**User:** How can a small protein cover a greasy patch while satisfying the arginines around it? That is the problem at this site on a Rhodococcus TetR family transcriptional regulator.

Target: MAIGLQELSKRPIHALSIDRVAEIAGISRGLLFRYFPTKQDFYVAVVGAASRRLLRAADPDPDEQDPLRAVLHPFVSFIDRHGDNYQTFFHSGVGSDPQIRDIHDSMRDTMVERVVAALGCDDTPVTRMRLRAWWAFVESLAIDRFREGTPSVDEVVDCSAALLPAVLAGP

Starting minibinder: DDEEEEDAAEEAEEEEGDTEEVYLKMLGDPPAIKIVKDLLATDDPEEKKAYKRLLKVQLEILYNFGAISKRQKERIYKRYGAN

Predicted starting complex, target first:
């Protein structure tokens, strides 16, 4: 029982079978299917809940002194703690589900909107396109930092922010 | 082990009391919310045990995925999942 719960804490969610979850919980498959009719429904619910929590953490207060950092730091920190699952669902074949892709796209678009507000820059389609590309850069750095253990979360945030003048200047 | 870790998401979260609404808002996961509601609605001791076991498993998964903090997991389990 304790060993089974430890498995849940350490394994990627997509590696768990319905049978294994029911076994760990000590419940019937029928009870489990009542809440999770398909494995995909389960992923969408959990990924959605995680996305909503991240978005709540990365939502600067109106009087925030450093609103850009208030968006970036929670995002990079989240990946530092949950990078395996983040990469699995948003950067691998598991994330090919349209609903998972929609969650990722919505999260990115919300974060970009917050970056536009934090910078006070012109909100044009070109600016949004450049910032979406820049957000992919931030995401890649955060994942690489998670995997390598370096540089620090603050260094990733600082590096990402330092690129913004060049991103917005464009050719 | 996770006791040494702290992230900005945990720092940003509010602890507004112990009403059922507060705990359901912490969950933010429709299946977990339904499990809690079904747990509270039954008088059958065996059903209650089964819902508590399922809730415990779901809380570990939500925590592993970053959908709830370690503190939130522990508070919800203490409130609904213990014995």
């Amino acid at each position: 029982m304790a060993i089974g719960l430890q498995e849940l804490s350490k394994r990627p969610i997509h590696a768990l079978s319905i049978d294994r979850v029911a076994e760990i919980a000590g419940i019937s498959r029928g009870l489990l299917f009542r809440y999770f009719p398909t494995k995909q429904d389960f992923y969408v619910a959990v990924v959605g809940a995680a996305s909503r929590r991240l978005l709540r953490a990365a939502d600067p207060d109106p009087d925030e002194q450093d609103p850009l950092r208030a968006v970036l730091h929670p995002f990079v920190s989240f990946i530092d703690r949950h990078g395996d699952n983040y990469q699995t669902f948003f950067h691998s074949g598991v994330g090919s589900d349209p609903q998972i892709r929609d969650i990722h796209d919505s999260m990115r678009d919300t974060m970009v909107e917050r970056v536009v507000a934090a910078l006070g820059c012109d909100d044009t389609p070109v600016t949004r396109m450049r910032l979406r590309a820049w957000w992919a850069f931030v995401e890649s750095l955060a994942i690489d930092r998670f995997r390598e253990g370096t540089p620090s979360v603050d260094e990733v945030v600082d590096c990402s922010a330092a690129l913004l003048p060049a991103v917005l200047a464009g050719p | 082990d996770d006791e040494e870790e702290e992230d900005a998401a945990e720092e940003a979260e509010e602890e507004e009391g112990d009403t059922e609404e507060v705990y359901l808002k912490m969950l933010g996961d429709p299946p977990a919310i339904k499990i809690v509601k079904d747990l509270l609605a039954t008088d059958d001791p065996e059903e209650k045990k089964a819902y508590k076991r399922l809730l415990k498993v779901q809380l570990e998964i939500l925590y592993n995925f970053g959908a709830i903090s370690k503190r939130q997991k522990e508070r919800i389990y203490k409130r609904y999942g213990a014995n």

**Assistant:** Nonpolar side chains must fit the patch, while charged groups need partners or water. Here the binder's fourth helix lays I61 and F65 against target I13 and V46, and binder D38 pairs with target R34. All structures and shifts in binding described here come from computation, not experiment.

**User:** What does the first step, E10D+Y51K+A67M, do?

**Assistant:** It ranks far lower than the start, with no reliable pose. Binder E10 had no lasting contact, but Y51 lay against target L31 and Y35, and A67 against target A49 and A50. Charge at the former patch or bulk at the latter may be responsible.

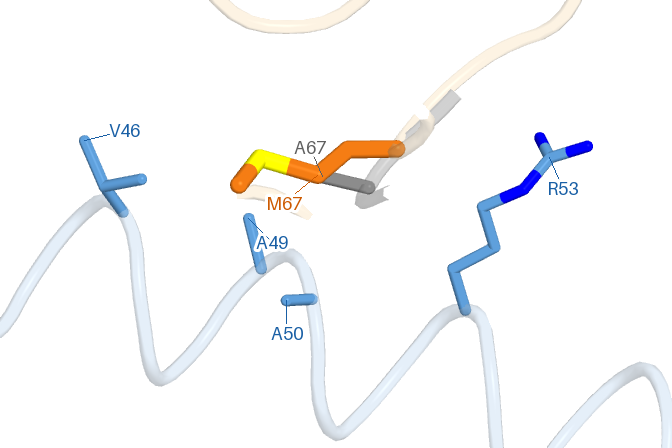
A67M beside target V46, A49, A50 and R53, with the old side chain gray, the new orange and target residues blue. The close-ups each come from a single predicted structure, whose polar contacts are dashed; the discussion ignores those that don't recur across predictions.

**User:** And D29I+L54W+F65T+S69W?

**Assistant:** Predicted binding is far weaker, and the binder cannot be placed confidently. Tryptophan may crowd target I27 and Y35, where binder L54 sat, while threonine offers the nonpolar patch less surface than F65. The start remains the running best.

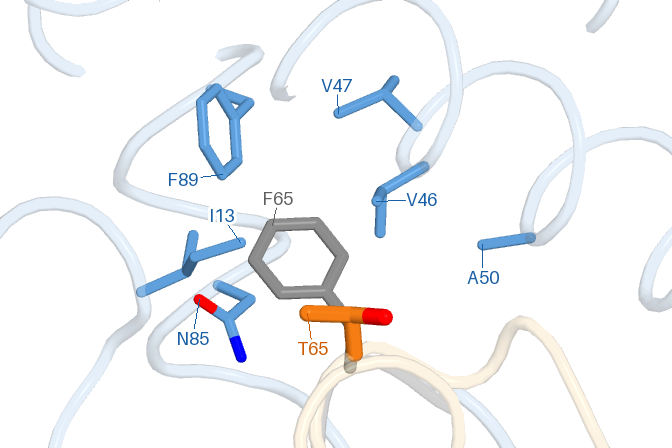
F65T among target I13, V46, N85 and F89.

**User:** What about F65N+A67G?

**Assistant:** This ranks higher and becomes the running best. Binder N65 gives up phenylalanine's broad packing but still meets target V46 and hydrogen-bonds to target N85. Binder G67 only grazes the alanines that A67 covered. The polar match or a more flexible loop could explain the gain.

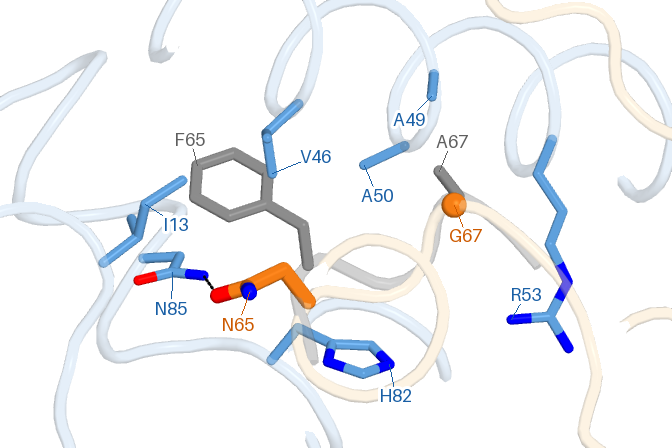
F65N+A67G near target V46, A49, A50 and N85.

**User:** How does L54F+N64M+I68R fare?

**Assistant:** It is predicted to be very damaging, and no trustworthy pose emerges. Methionine cannot reproduce binder N64's hydrogen bond to the backbone of target L8, and the new arginine may repel target R53.

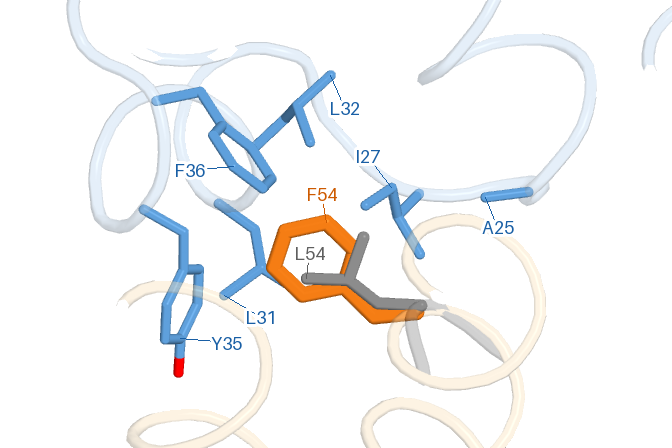
L54F laid onto the earlier pose, near target I27, L31 and Y35.

**User:** What comes of E6A+E14F+P30E+Y51L?

**Assistant:** The predicted effect is positive, so all four carry forward. Binder L51 keeps tyrosine's packing against target L31 and Y35 but loses its hydrogen bond to target R34, which now pairs with binder E47. Binder E30 reaches target A45, A6 leaves target R81, and F14 has no steady partner. Leucine apparently suffices here, though no replacement earns sole credit.

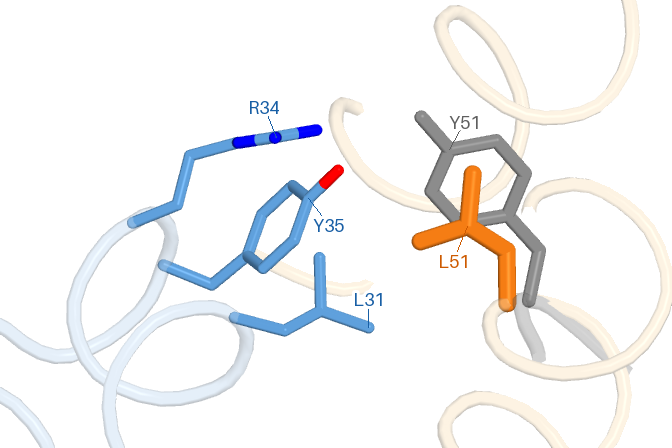
Y51L beside target L31, R34 and Y35.

**User:** And M26Q+D29Q+P31L+G67I?

**Assistant:** It ranks worse and is dropped. The binder docks differently, losing D29's salt bridge to target R52. Binder L31 meets target I27, L31 and F36, whereas proline met F36 and A45. Larger side chains may not fit the previous arrangement.

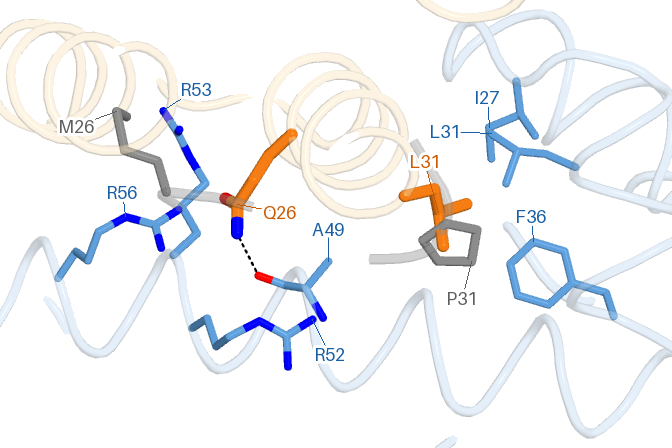
P31L+M26Q with target I27, F36, A49 and R56.

**User:** What does D7E+D29S+D38H do?

**Assistant:** Predicted binding is weaker. Binder H38 preserves aspartate's hydrogen bond to target Y35, but the salt bridges from binder D7 and D29 to target R53 and R52 disappear. Poorer charge pairing is a plausible cause.

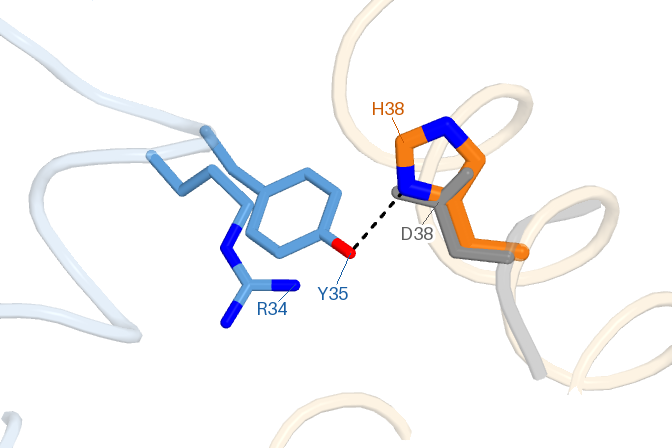
D38H beside target R34 and Y35.

**User:** How about E10W+G67F?

**Assistant:** That ranks far lower. Binder W10 rests against target R56, but forfeits glutamate's salt bridges to target R53 and R56. Binder F67 settles against target V46 and A50 while binder I61 loses V46, suggesting that the added ring displaces existing packing.

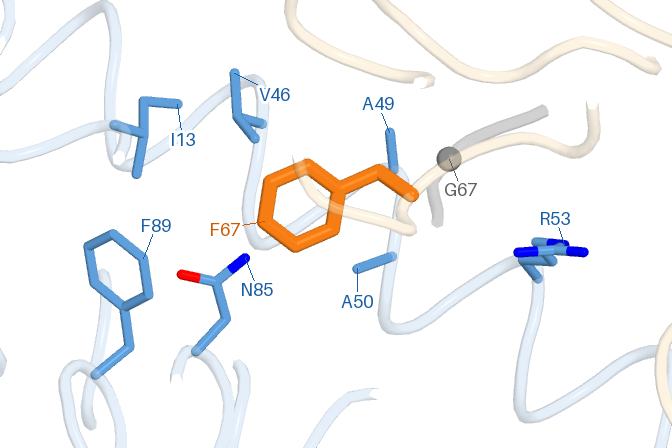
G67F near target V46, A49, A50 and R53.

**User:** And P31R+L51N+I61M+N65W?

**Assistant:** The predicted effect is strongly negative. Binder R31 gains a salt bridge to target D41, and W65 spreads onto target P12 and F89. However, binder N51 trades nonpolar packing for a hydrogen bond to target Y35, and M61 loses target V21 and V46. New contacts apparently need not compensate for old ones.

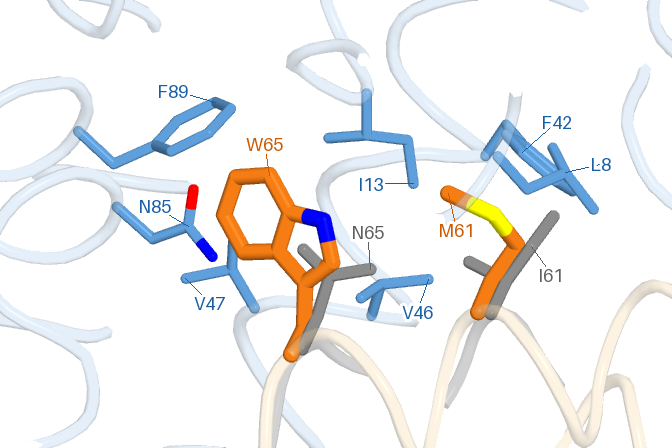
N65W+I61M among target L8, I13, F42, V46 and N85.

**User:** What happens with K34R+E47V+L62Y?

**Assistant:** It ranks lower. Binder Y62 extends leucine's contact with target V46 to A45 and A49. Meanwhile, target R34 loses binder E47 as a partner and faces the new arginine, so repulsion may outweigh the extra packing.

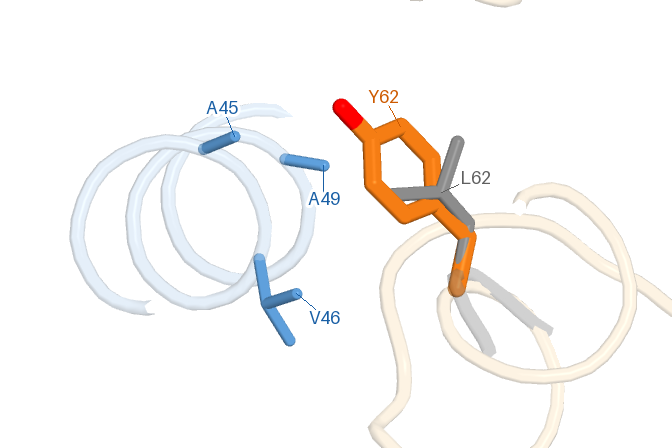
L62Y beside target A45, V46 and A49.

**User:** And I35D+D38E?

**Assistant:** Predicted binding is much weaker. Both binder positions let go of target Y35, removing packing and D38's hydrogen bond. Aspartate probably suits the aromatic ring poorly, and the longer glutamate may misplace its carboxylate.

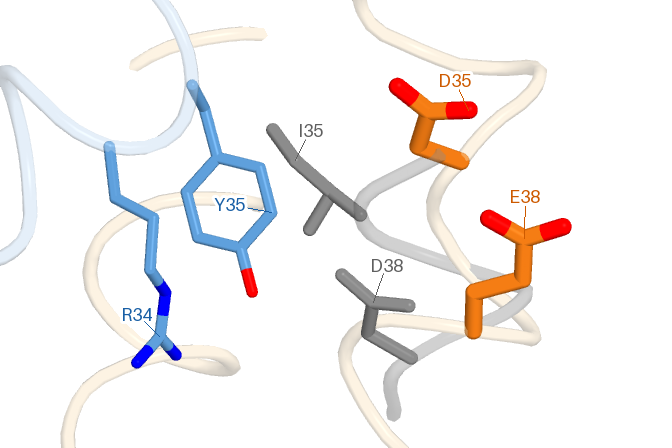
D38E+I35D near target R34 and Y35.

**User:** What about D7E+G28S+D29E+N65F?

**Assistant:** This step ranks worse. Restoring binder F65 broadens packing but removes the hydrogen bond to target N85. Although binder S28 hydrogen-bonds to target R52, the lengthened acids lose their salt bridges to target R52 and R53, so phenylalanine cannot be singled out.

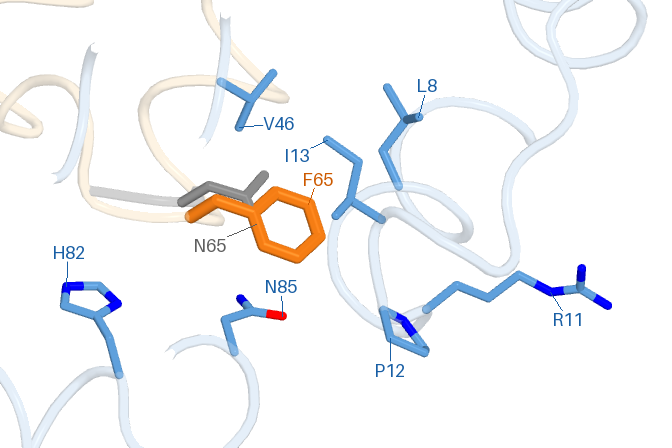
N65F among target P12, I13, V46 and N85.

**User:** How does E13A+G17D+V57A compare?

**Assistant:** It is predicted to be advantageous and becomes the running best. Binder V57 pressed against target I24 and A25, whereas alanine only brushes L5, L8 and A25. Binder R53 gains packing against target I27, perhaps because the helix settles differently. Binder positions 13 and 17 have no steady partners before or after, so the contacts leave the gain largely unexplained.

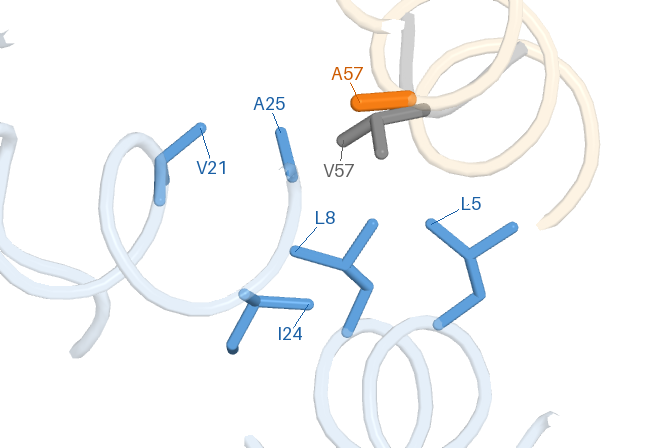
V57A near target L5, L8, I24 and A25.

**User:** And D7E+R53K?

**Assistant:** The pair is predicted to be tolerated, ranking about level, and is not adopted. Binder K53 stays against target I27 without arginine's hydrogen bond to the target G26 backbone. Binder E7 loses aspartate's salt bridge to target R53. Neither bond seems essential.

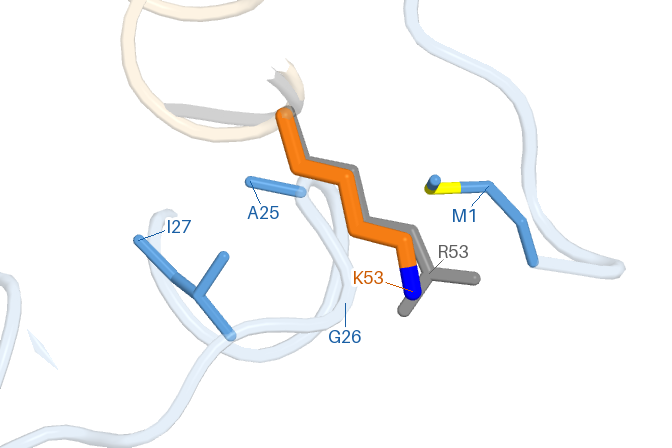
R53K beside target A25, G26 and I27.

**User:** What does R53Y+I68Q do?

**Assistant:** It ranks far worse, leaving no dependable pose to interpret. Tyrosine may fit poorly where binder R53 met target G26 and I27, or glutamine may unsettle the loop where binder I68's backbone bonded to target R53.

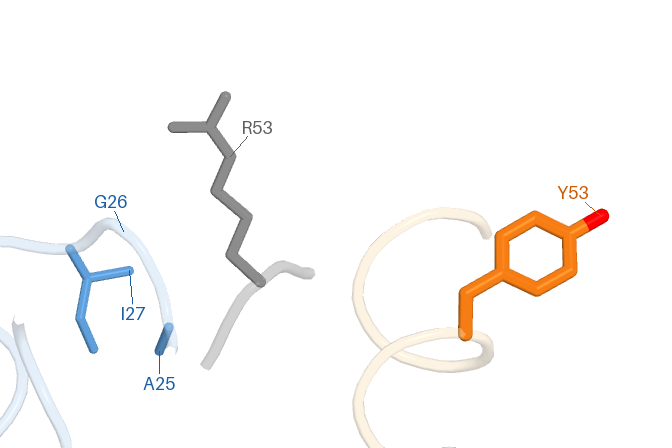
R53Y laid onto the earlier pose, near target A25, G26 and I27.

**User:** And D2E+Q58A?

**Assistant:** The predicted effect is negative. Binder E2 loses aspartate's hydrogen bond and packing with target H73, and A58 no longer reaches target F36. Either loss could matter.

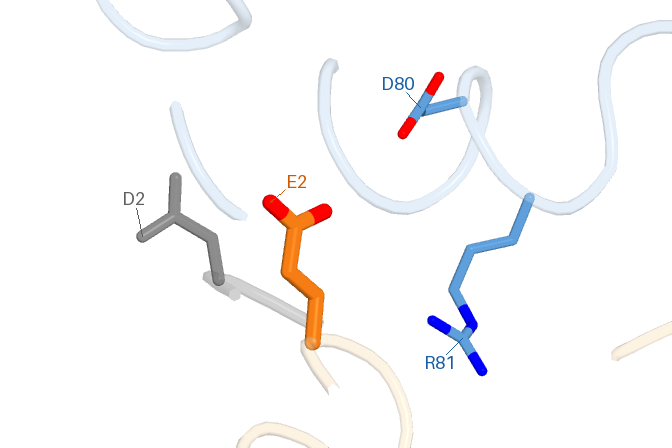
D2E near target D80 and R81, with the old binder laid onto the new pose.

**User:** What about E3W+R53V+Q58V+I61W?

**Assistant:** Predicted binding is far weaker. The valines retain contact with target I27 and F36, but binder W3 sacrifices the salt bridge to target R81. Binder W61 exchanges target L8 for I13, and binder I68's backbone bond to target R53 disappears. Tryptophan may be too bulky for this patch.

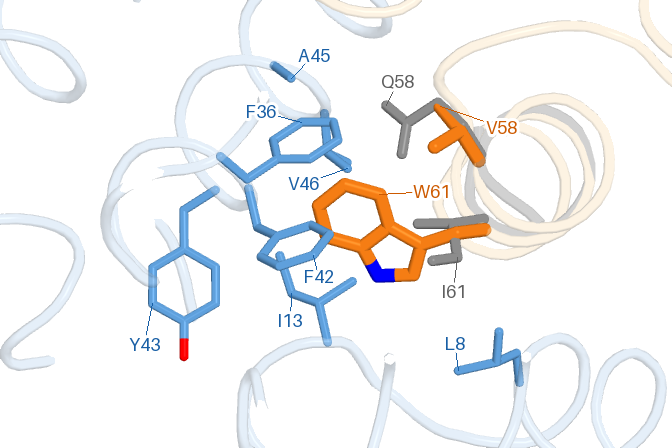
I61W+Q58V among target L8, I13, F36, F42 and V46.

**User:** Which design is best overall?

**Assistant:** The one combining F65N+A67G, E6A+E14F+P30E+Y51L and E13A+G17D+V57A. It ranks far higher than the start, with a confidently predicted interface.

Final sequence: DDEEEADAAEEAAFEEDDTEEVYLKMLGDEPAIKIVKDLLATDDPEEKKALKRLLKAQLEILYNNGGISKRQKERIYKRYGAN

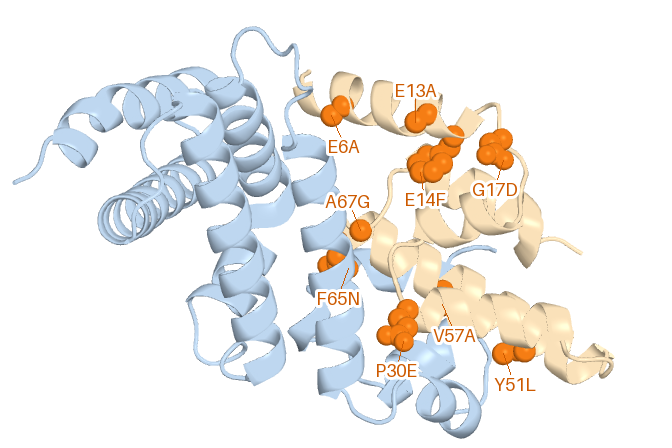
The final complex, with the target pale blue, the binder pale orange and side chains differing from the start as orange spheres.

**User:** So what does this target want?

**Assistant:** The predictions favor moderately sized nonpolar side chains at the center: binder I61 against target L8, F42 and V46, and binder I35, L51 and L54 around target Y35. Binder P31 and Q58 cover target F36, binder N65 offers target N85 a polar partner, and binder positions 57 and 67 stay small.

Around the rim, they favor acids: binder D38 and E47 for target R34, binder E10 for target R53 and R56, and binder E3 for target R81.

Because replacements come in groups, each preference is an inference. Together, the predictions argue against bulk at binder 54, 61 and 67, charged or small polar side chains at binder 35 and 51, and trading the rim's salt bridges for more hydrophobic surface.